A minibinder for V-type ATP synthase subunit E

The site on subunit E of the Desulfuromonas V-type ATP synthase poses a problem of mixed chemistry. Its helices expose leucine, alanine and other nonpolar side chains beside charged ones, so a binder must cover greasy surface while accommodating the neighboring charges. All structures and effects described here are predictions from a structural model and remain unverified by experiment.

Target sequence: MEALRRQGEEKTRAVREQAEAEEQKARGEALERLDRLEAEFRERRGRALDEQSGALLGEAAAKMRRVRLEAEHALAERLWSLARDALPRLRGDGYPAAFAGLVGELHPLEWQTVRVNPADRDLAAGHFPGAEIGTDPGIVGGLEAVAPGGKVRVCSTWEKRLERAWDELLPGLFREIRRELEDDDAAAKS

Starting 93-residue binder: SDFDFDFDLSDYDIYEVDDDDEDYEILDRVLVLIDGRYYTLMLVETDDGDFEVYLRRVRNPRLIRRIKRIYLRRFHRAIFGPPFDFSGLDDDD

Here is the predicted structure of the unmutated complex.
Amino acid sequence: MEALRRQGEEKTRAVREQAEAEEQKARGEALERLDRLEAEFRERRGRALDEQSGALLGEAAAKMRRVRLEAEHALAERLWSLARDALPRLRGDGYPAAFAGLVGELHPLEWQTVRVNPADRDLAAGHFPGAEIGTDPGIVGGLEAVAPGGKVRVCSTWEKRLERAWDELLPGLFREIRRELEDDDAAAKS
Amino acid sequence: SDFDFDFDLSDYDIYEVDDDDEDYEILDRVLVLIDGRYYTLMLVETDDGDFEVYLRRVRNPRLIRRIKRIYLRRFHRAIFGPPFDFSGLDDDD
């Protein structure tokens, strides 16, 4: 009777000790899972904050980009209009030298036909003595020239030169202006 | 003649700022002309971490003269080539 009862008590104690060990292991594993979950939440929250900041920047940058494109377009249209309207005033005392410069850019061909402003007929005749000089009041300054046979044509009118240069002029101009604004801000900080 | 470069900002909801105490970092800049006055349009990051578009008056007359000189030089070269002076395309009064 006593041996059987003692054996029963030893079994009960062994089962309890094993259950306590398994509970302690399970608790340790649960704490480890909680630590991983907390780290995962912390990282996910950090990513969400970075995404929100990126979205806010993206919205403001899109607004700035639209305004910048419209500002540059409006400025370009205004500059074009002002440049076109200012061309006649460039016909001052320096015009004969400017005309000669345009002639000097031409290939050394015997030009057959030259078209210029009516006021430039004599000036052109001086530079092209063997050519037929035509006039066109639509040419504010400069010239058009055609070689014998009509295969080589050159348009070196002020209007055409402005048109050809326009796409290269503006991006460089806007970039240089932005750089001056940056440099002015940097100087003010020092 | 007058060479005013106009840009109408009435269609935009933009904060105008002076040289104030508010800390911000300028991320991008554009020169604009409104009613004969030069402004810097700016994309900024505020000290609160927000992003805004600000408008600030350009008051430095040396900067404005330098910008006008850059324009006239580039325009002159585009039409005439390097050696010619075309002072007939003047800046505004």
């Amino acid at each position: 009777m006593e041996a059987l009862r003692r054996q029963g008590e030893e079994k009960t104690r062994a089962v309890r000790e094993q259950a306590e060990a398994e509970e302690q292991k399970a608790r340790g594993e649960a704490l480890e899972r909680l630590d991983r979950l907390e780290a995962e939440f912390r990282e996910r929250r950090g990513r969400a904050l970075d995404e929100q900041s990126g979205a806010l920047l993206g919205e403001a940058a899109a607004k700035m980009r639209r305004v910048r494109l419209e500002a540059e377009h409006a400025l370009a249209e205004r500059l074009w209009s002002l440049a076109r309207d200012a061309l006649p005033r460039l016909r001052g005392d320096g015009y004969p030298a400017a005309f000669a410069g345009l002639v000097g850019e031409l290939h050394p061909l015997e030009w057959q036909t030259v078209r210029v402003n009516p006021a430039d007929r004599d000036l052109a005749a001086g530079h092209f003595p063997g050519a037929e000089i035509g006039t066109d009041p639509g040419i504010v300054g400069g010239l058009e020239a055609v070689a014998p046979g009509g295969k080589v044509r050159v348009c070196s009118t002020w209007e055409k030169r402005l048109e050809r240069a326009w796409d290269e002029l503006l991006p460089g101009l806007f970039r240089e202006i932005r750089r001056e604004l940056e440099d002015d801000d940097a100087a003010a900080k020092s | 003649s007058d060479f005013d470069f106009d840009f109408d900002l009435s269609d935009y909801d933009i904060y105008e700022v002076d040289d104030d105490d508010e800390d911000y970092e300028i991320l991008d800049r554009v020169l604009v002309l409104i009613d004969g006055r030069y402004y810097t349009l700016m994309l900024v990051e505020t000290d609160d971490g927000d992003f805004e578009v600000y408008l600030r008056r350009v008051r430095n007359p040396r900067l404005i003269r330098r910008i006008k000189r850059i324009y006239l030089r580039r325009f002159h070269r585009a039409i005439f080539g390097p050696p010619f002076d075309f002072s007939g395309l003047d800046d505004d009064d």

Each round makes replacements in the binder and compares the result with the reference, the best design up to that point.

Round 1. Valine 30 to alanine and leucine 33 to phenylalanine alter the binder's first strand. Val30 lies against the target's Arg68, while Leu33 has no stable partner. In the complex, the pair is predicted to enhance affinity, and the variant becomes the reference. Ala30 still meets Arg68, and Phe33 reaches the target's Arg78. An aromatic ring suits the long arginine side chain and may add buried surface, although neither replacement is tested alone.

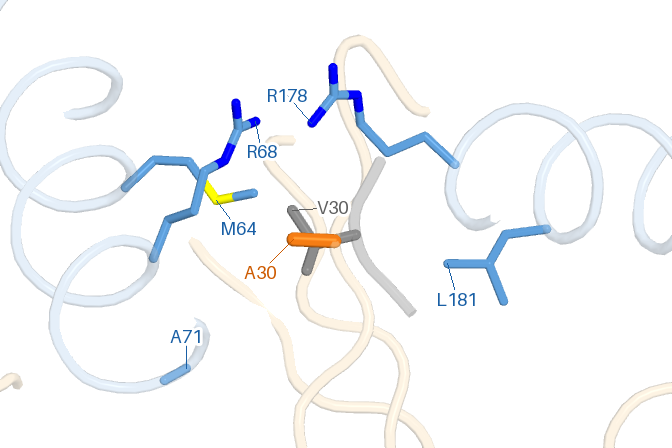
Valine 30 to alanine near target Met64, Arg68 and Ala71, with the old side chain gray, the new one orange and target residues blue. Here and below, any dashes link polar atoms that lie close in one sampled model; a bond that most other predictions lack is treated as absent in the text.

Round 2. Tyrosine 12 to phenylalanine is paired with arginine 56 to glutamine. Tyr12, in a loop, touches the target's Val67 and hydrogen-bonds to Glu70, while Arg56, on the third strand, forms a salt bridge with target Asp185. The computed outcome is a loss of binding. Phe12 keeps a backbone hydrogen bond to target Lys63 but leaves Val67 and Glu70 for Arg66, and Gln56 finds no partner. Losing the hydroxyl, the charge or both probably accounts for the decline.

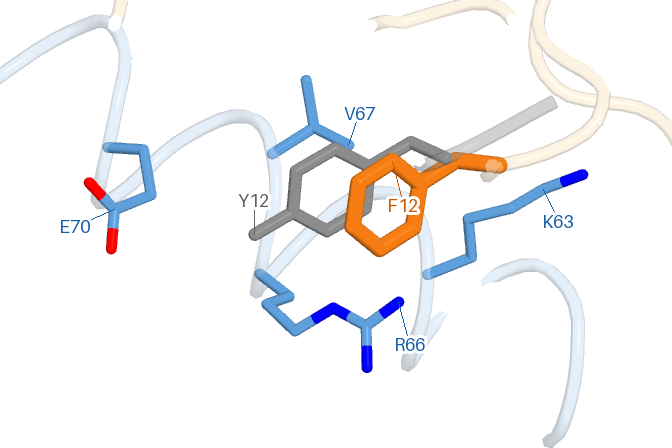
Tyrosine 12 to phenylalanine near target Lys63, Arg66, Val67 and Glu70.

Round 3. Isoleucine 67 to arginine and isoleucine 70 to valine change the binder's helix. Ile67 rests on the target's Ile177, and Ile70 on its Glu176 and Glu180. All told, the variant is predicted to bind about as well as the reference. Arg67 forms salt bridges with both glutamates, while the shorter Val70 loses contact. The new ion pairs may simply offset the lost packing.

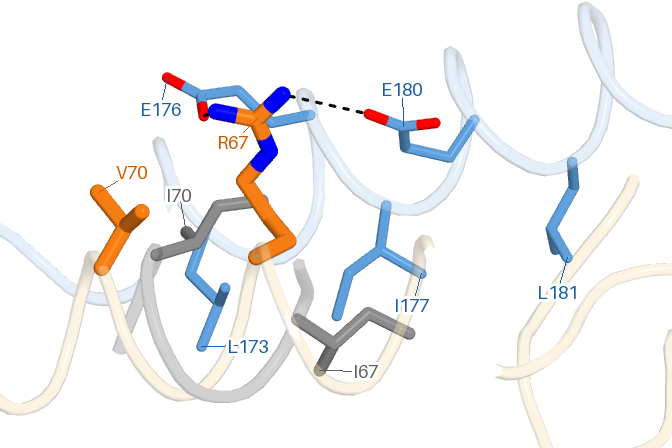
Isoleucine 67 to arginine and isoleucine 70 to valine near target Glu176, Ile177 and Glu180.

Round 4. Isoleucine 14 to arginine and phenylalanine 84 to tyrosine both fall in loops. Ile14 touches the target's Val67, and Phe84 has no lasting contact in the reference. With these replacements, modelled binding appears unaffected. Neither new residue engages the target, and the binder's Tyr12 loses its hydrogen bond to Glu70. This loop evidently tolerates some loosening, which weakens the case for that bond as the cause in round 2.

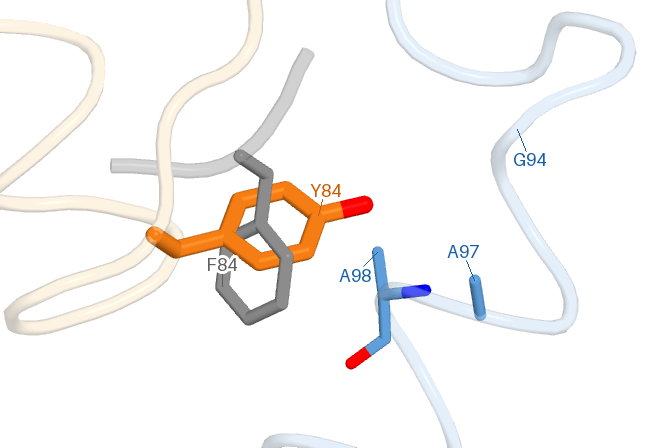
Phenylalanine 84 to tyrosine near target Gly94, Ala97 and Ala98.

Round 5. Threonine 40 to lysine accompanies arginine 73 to asparagine. Thr40, on the second strand, only grazes the target's Leu181, and the helical Arg73 pairs with target Glu176. It would seem that the replacements leave predicted affinity where it was. Lys40 lies along Leu181 and bridges to target Asp185, whereas Asn73 disengages. Trading one salt bridge for another plausibly leaves the balance intact.

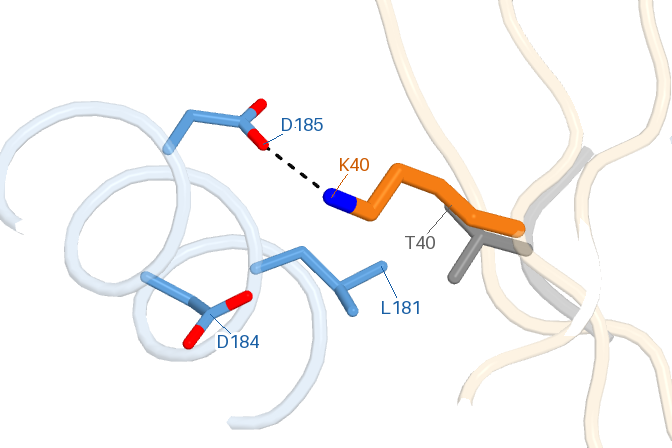
Threonine 40 to lysine near target Leu181, Asp184 and Asp185.

Round 6. Phenylalanine 51 to histidine is combined with phenylalanine 86 to tryptophan. Phe51, on the third strand, covers the target's Leu56 and Leu57, while the loop residue Phe86 has no regular contact. The variant is affinity-neutral in the modelled complex. His51 retains only Leu57, and Trp86 remains free. A smaller, more polar ring appears adequate at this end of the site.

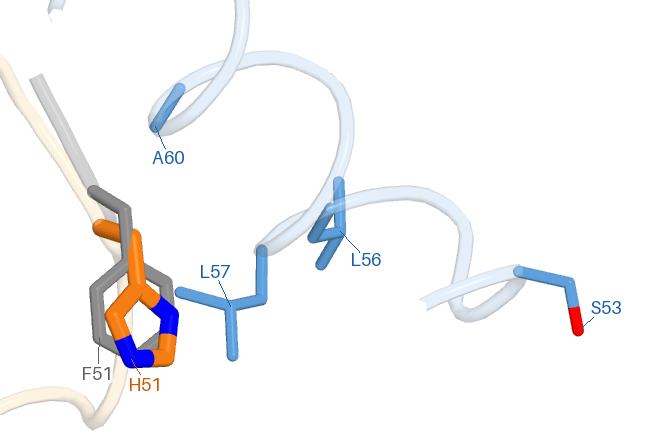
Phenylalanine 51 to histidine near target Leu56, Leu57 and Ala60.

Round 7. The replacements are aspartate 28 to threonine and leucine 89 to phenylalanine. Asp28, on the first strand, forms a salt bridge with the target's Arg68, and the loop residue Leu89 has no stable partner. The predicted outcome is no real change in binding. Thr28 only brushes target Met64 and Arg178, and Phe89 stays off the interface. The lost bridge seems to be worth little, perhaps because water competes for its charges.

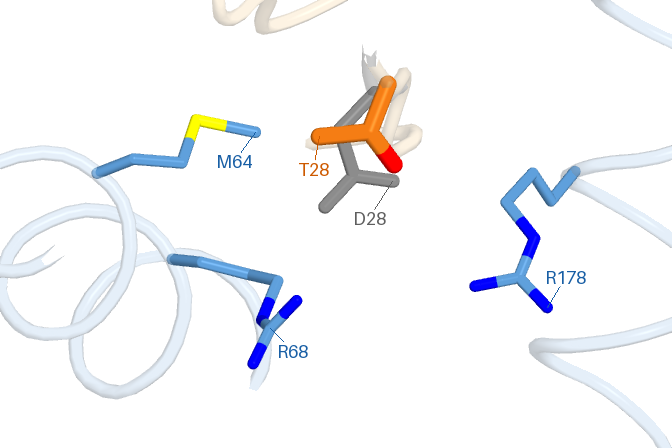
Aspartate 28 to threonine near target Met64, Arg68 and Arg178.

Round 8. Aspartate 28 to tyrosine joins isoleucine 79 to tyrosine. Asp28 pairs with the target's Arg68, while Ile79, in the helix, nestles against target Leu87, Trp158 and Leu162. All told, the variant is expected to bind more weakly. Tyr28 hydrogen-bonds to Arg68 and Arg178, but Tyr79 gives up Leu87 and Trp158, and the binder's Phe75 also leaves Leu87. A large polar ring may fit this hydrophobic cluster poorly, though Tyr28 could share responsibility.

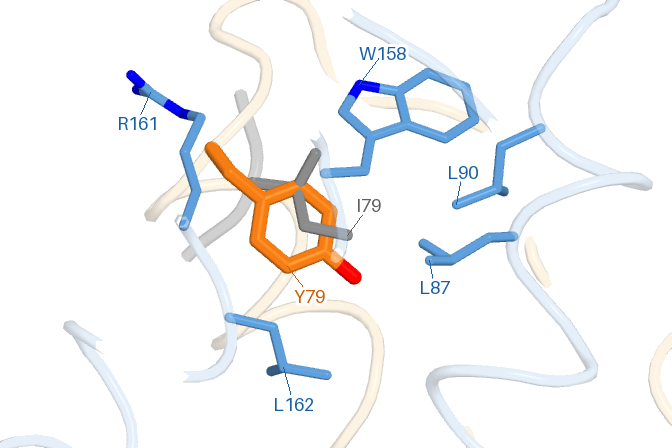
Isoleucine 79 to tyrosine near target Leu87, Trp158, Arg161 and Leu162.

Round 9. Aspartate 2 to serine comes with phenylalanine 33 to tryptophan. Asp2, near the amino terminus, has no steady partner, and Phe33 lies against the target's Arg78. In their presence, computed binding appears unchanged. Ser2 remains unengaged, while Trp33 keeps Arg78 and adds target Leu75. Either aromatic ring seems sufficient here, with no evident return on the extra bulk.

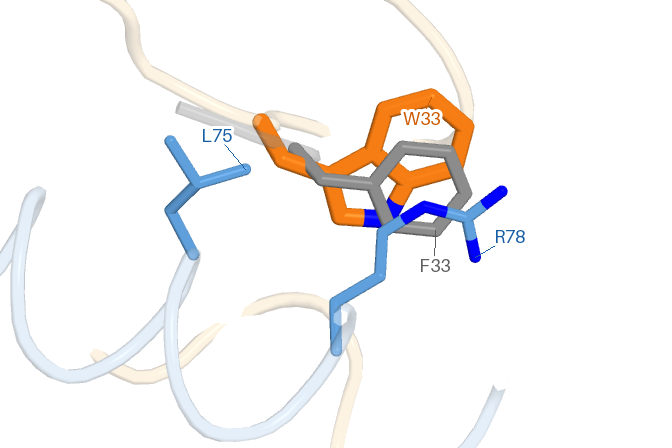
Phenylalanine 33 to tryptophan near target Leu75 and Arg78.

Round 10. Leucine 31 to threonine and leucine 43 to threonine alter the first and second strands. Leu31 contacts the target's Leu75, Ile177 and Leu181, and Leu43 covers its Ala60, Ala61 and Met64. It would seem that the pair lowers predicted affinity. Thr31 no longer reaches Leu75, Thr43 scarcely meets its partners, and the binder's Phe33 slips off Arg78. Short, polar threonines probably cover these nonpolar surfaces poorly, though their separate effects are unknown.

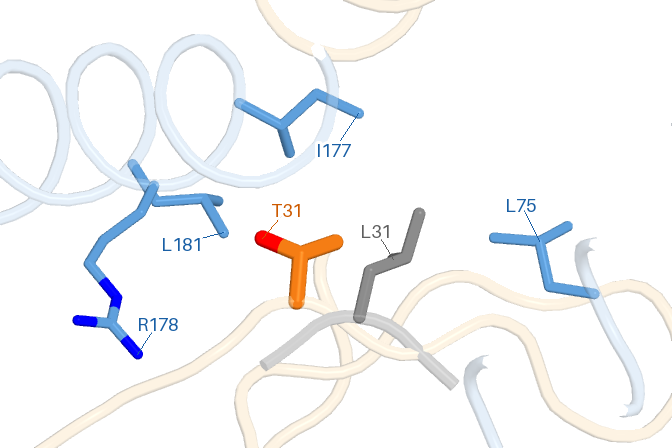
Leucine 31 to threonine near target Leu75, Ile177 and Leu181.

Round 11. Leucine 41 to methionine is paired with arginine 74 to tryptophan. Leu41, on the second strand, touches the target's Met64, Val67 and Arg68. Arg74, in the helix, runs along target Leu169, Gly172 and Leu173 and forms a salt bridge with Glu176. For the complex, the change is predicted to be affinity-neutral. Both new residues keep these partners, with Trp74 offering Glu176 a hydrogen bond instead. Such similar coverage likely explains the similar result.

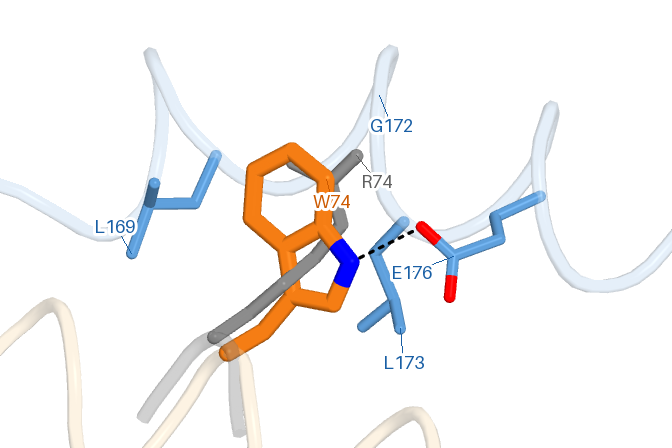
Arginine 74 to tryptophan near target Leu169, Gly172, Leu173 and Glu176.

Round 12. Valine 58 to isoleucine accompanies arginine 74 to phenylalanine. Val58, in a loop, has no stable contact, while Arg74 spans the target's Leu169, Gly172, Leu173 and Glu176. The computed outcome is a gain in binding, and both replacements enter the reference. Ile58 skims target Leu181. Phe74 forgoes the salt bridge and settles among target Trp166, Leu169, Leu170 and Leu173. This nonpolar packing may help, but its effect cannot be separated from that of Ile58.

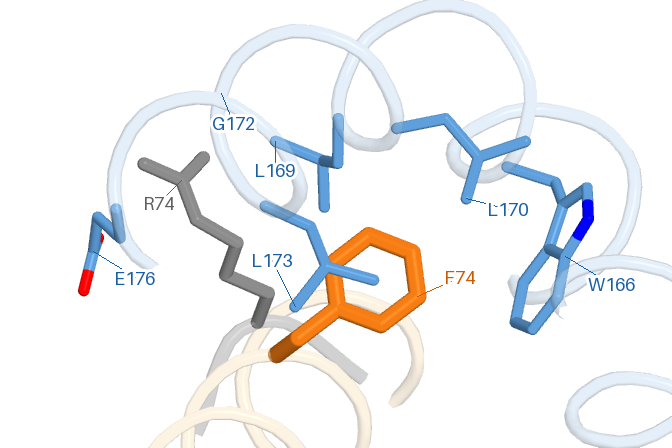
Arginine 74 to phenylalanine near target Trp166, Leu169, Leu170 and Leu173.

Round 13. Phenylalanine 74 to lysine is combined with aspartate 85 to glutamate. Phe74 sits on the target's Trp166 and nearby leucines, and the loop residue Asp85 has no regular partner. All told, the variant is predicted to bind more strongly, and it becomes the reference. Lys74 lies along target Leu169, Gly172 and Leu173 and restores the Glu176 salt bridge, while Glu85 approaches the like-charged target Glu168. Lysine offers both a hydrocarbon stem and a positive tip, but arginine made the same contacts, so these do not fully explain the gain.

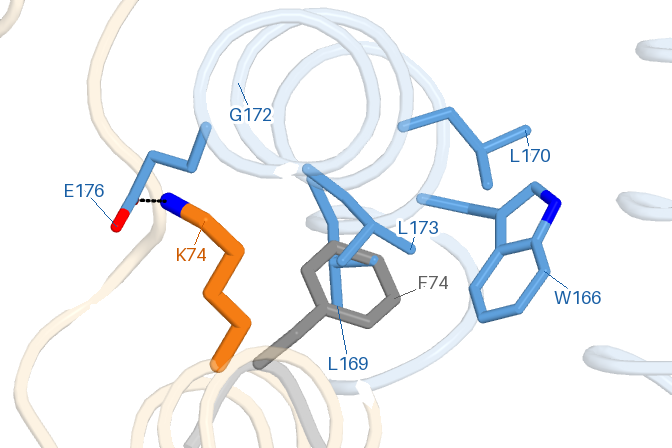
Phenylalanine 74 to lysine near target Trp166, Leu169, Leu173 and Glu176.

Round 14. The replacements are tyrosine 71 to glutamine and aspartate 91 to glutamate. Tyr71, in the helix, contacts the target's Leu79 and Leu173 and hydrogen-bonds to the Leu79 backbone. Asp91, in the tail, has no lasting contact. With this pair, modelled binding appears diminished. Gln71 still touches Leu79 but loses the hydrogen bond and Leu173, and the binder's Ile67 leaves Ile177. Since Glu91 stays unengaged, removal of the tyrosine is the likelier cause.

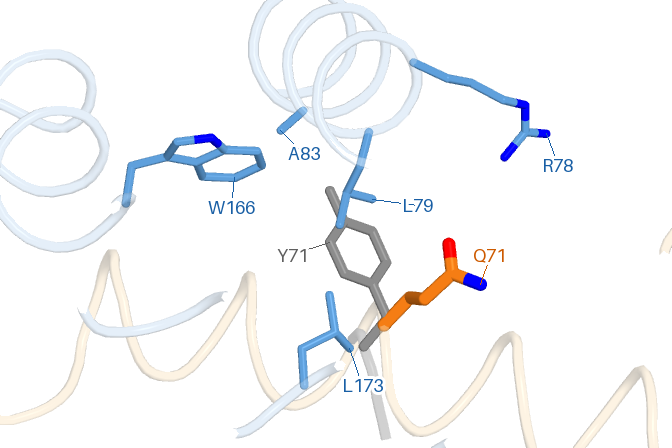
Tyrosine 71 to glutamine near target Leu79, Ala83 and Leu173.

Round 15. Isoleucine 14 to valine comes with glutamate 85 to aspartate. Ile14 rests on the target's Val67, and Glu85 lies near its Glu168. It would seem that these loop replacements leave predicted affinity where it was. Val14 only just reaches Val67, and Asp85 withdraws from Glu168. Both positions appear permissive, which suggests, without proving it, that Lys74 supplied the gain in round 13.

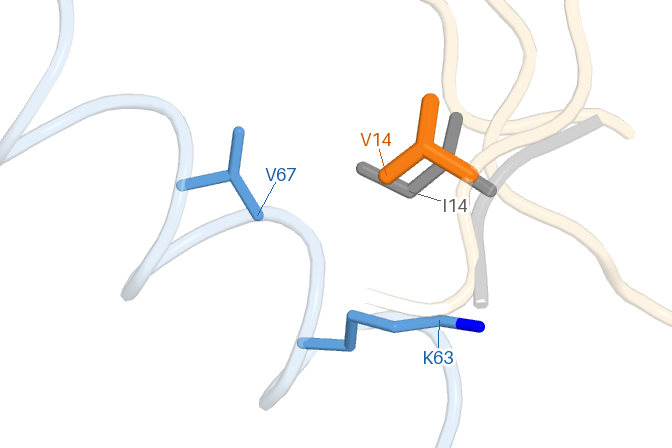
Isoleucine 14 to valine near target Lys63 and Val67.

Round 16. Leucine 41 to isoleucine joins phenylalanine 80 to tyrosine. Leu41 touches the target's Met64, Val67 and Arg68, and the helical Phe80 meets its Leu90 and Ala98. In the complex, the pair is predicted to reduce affinity. Ile41 loses Arg68, Tyr80 exchanges Leu90 for target Trp158, and the binder's Gly81 loses its backbone hydrogen bond to target Arg161. Earlier branching at position 41, where methionine was tolerated, or a hydroxyl in the nonpolar surroundings of position 80 could be responsible.

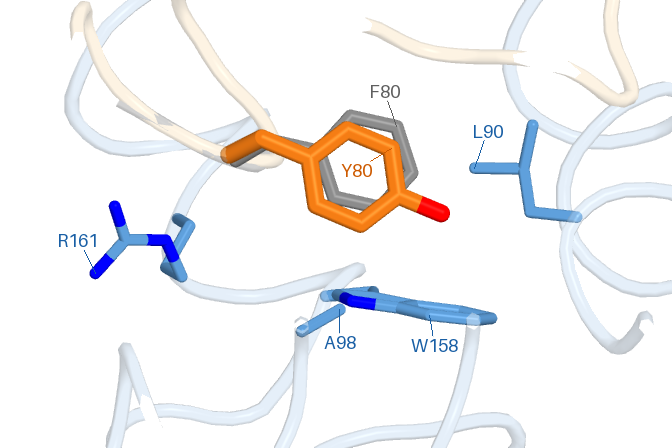
Phenylalanine 80 to tyrosine near target Leu90, Ala98, Trp158 and Arg161.

The best design overall is the reference from round 13, which differs from the start by Ala30, Phe33, Ile58, Lys74 and Glu85. It is predicted to bind far better than the starting design, and its interface is modelled with confidence.

Final sequence: SDFDFDFDLSDYDIYEVDDDDEDYEILDRALVFIDGRYYTLMLVETDDGDFEVYLRRIRNPRLIRRIKRIYLRKFHRAIFGPPFEFSGLDDDD

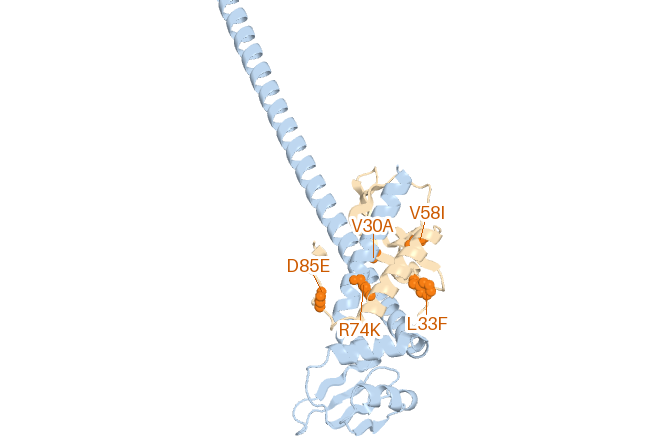
The whole final complex, with the target pale blue, the binder pale orange and side chains that differ from the start as orange spheres.

The predictions favor broad hydrophobic coverage of this target, although paired replacements make individual assignments tentative. On the binder's strands, they favor leucine at 31 against target Ile177, leucine at 41 and 43 around target Met64, alanine at 30 beside target Arg68, and an aromatic ring at 33 against target Arg78. On the binder's helix, Tyr71 supplies a ring and a hydrogen bond at target Leu79, while Phe75, Ile79 and Phe80 cover the nonpolar surface around target Leu87 and Leu90. Position 74 accepts varied side chains, but lysine, spanning target Leu169, Leu173 and Glu176, gives the best predicted design.

Binder positions 14, 51 and 85 appear tolerant, and extra salt bridges bring no clear benefit by themselves. The predictions argue against removing the Tyr12 hydroxyl and Arg56 charge together, and against shortening both Leu31 and Leu43 to threonine. They also disfavor the variants with glutamine at 71, isoleucine at 41, or tyrosine at 28, 79 or 80, each of which gives up some existing packing against the target.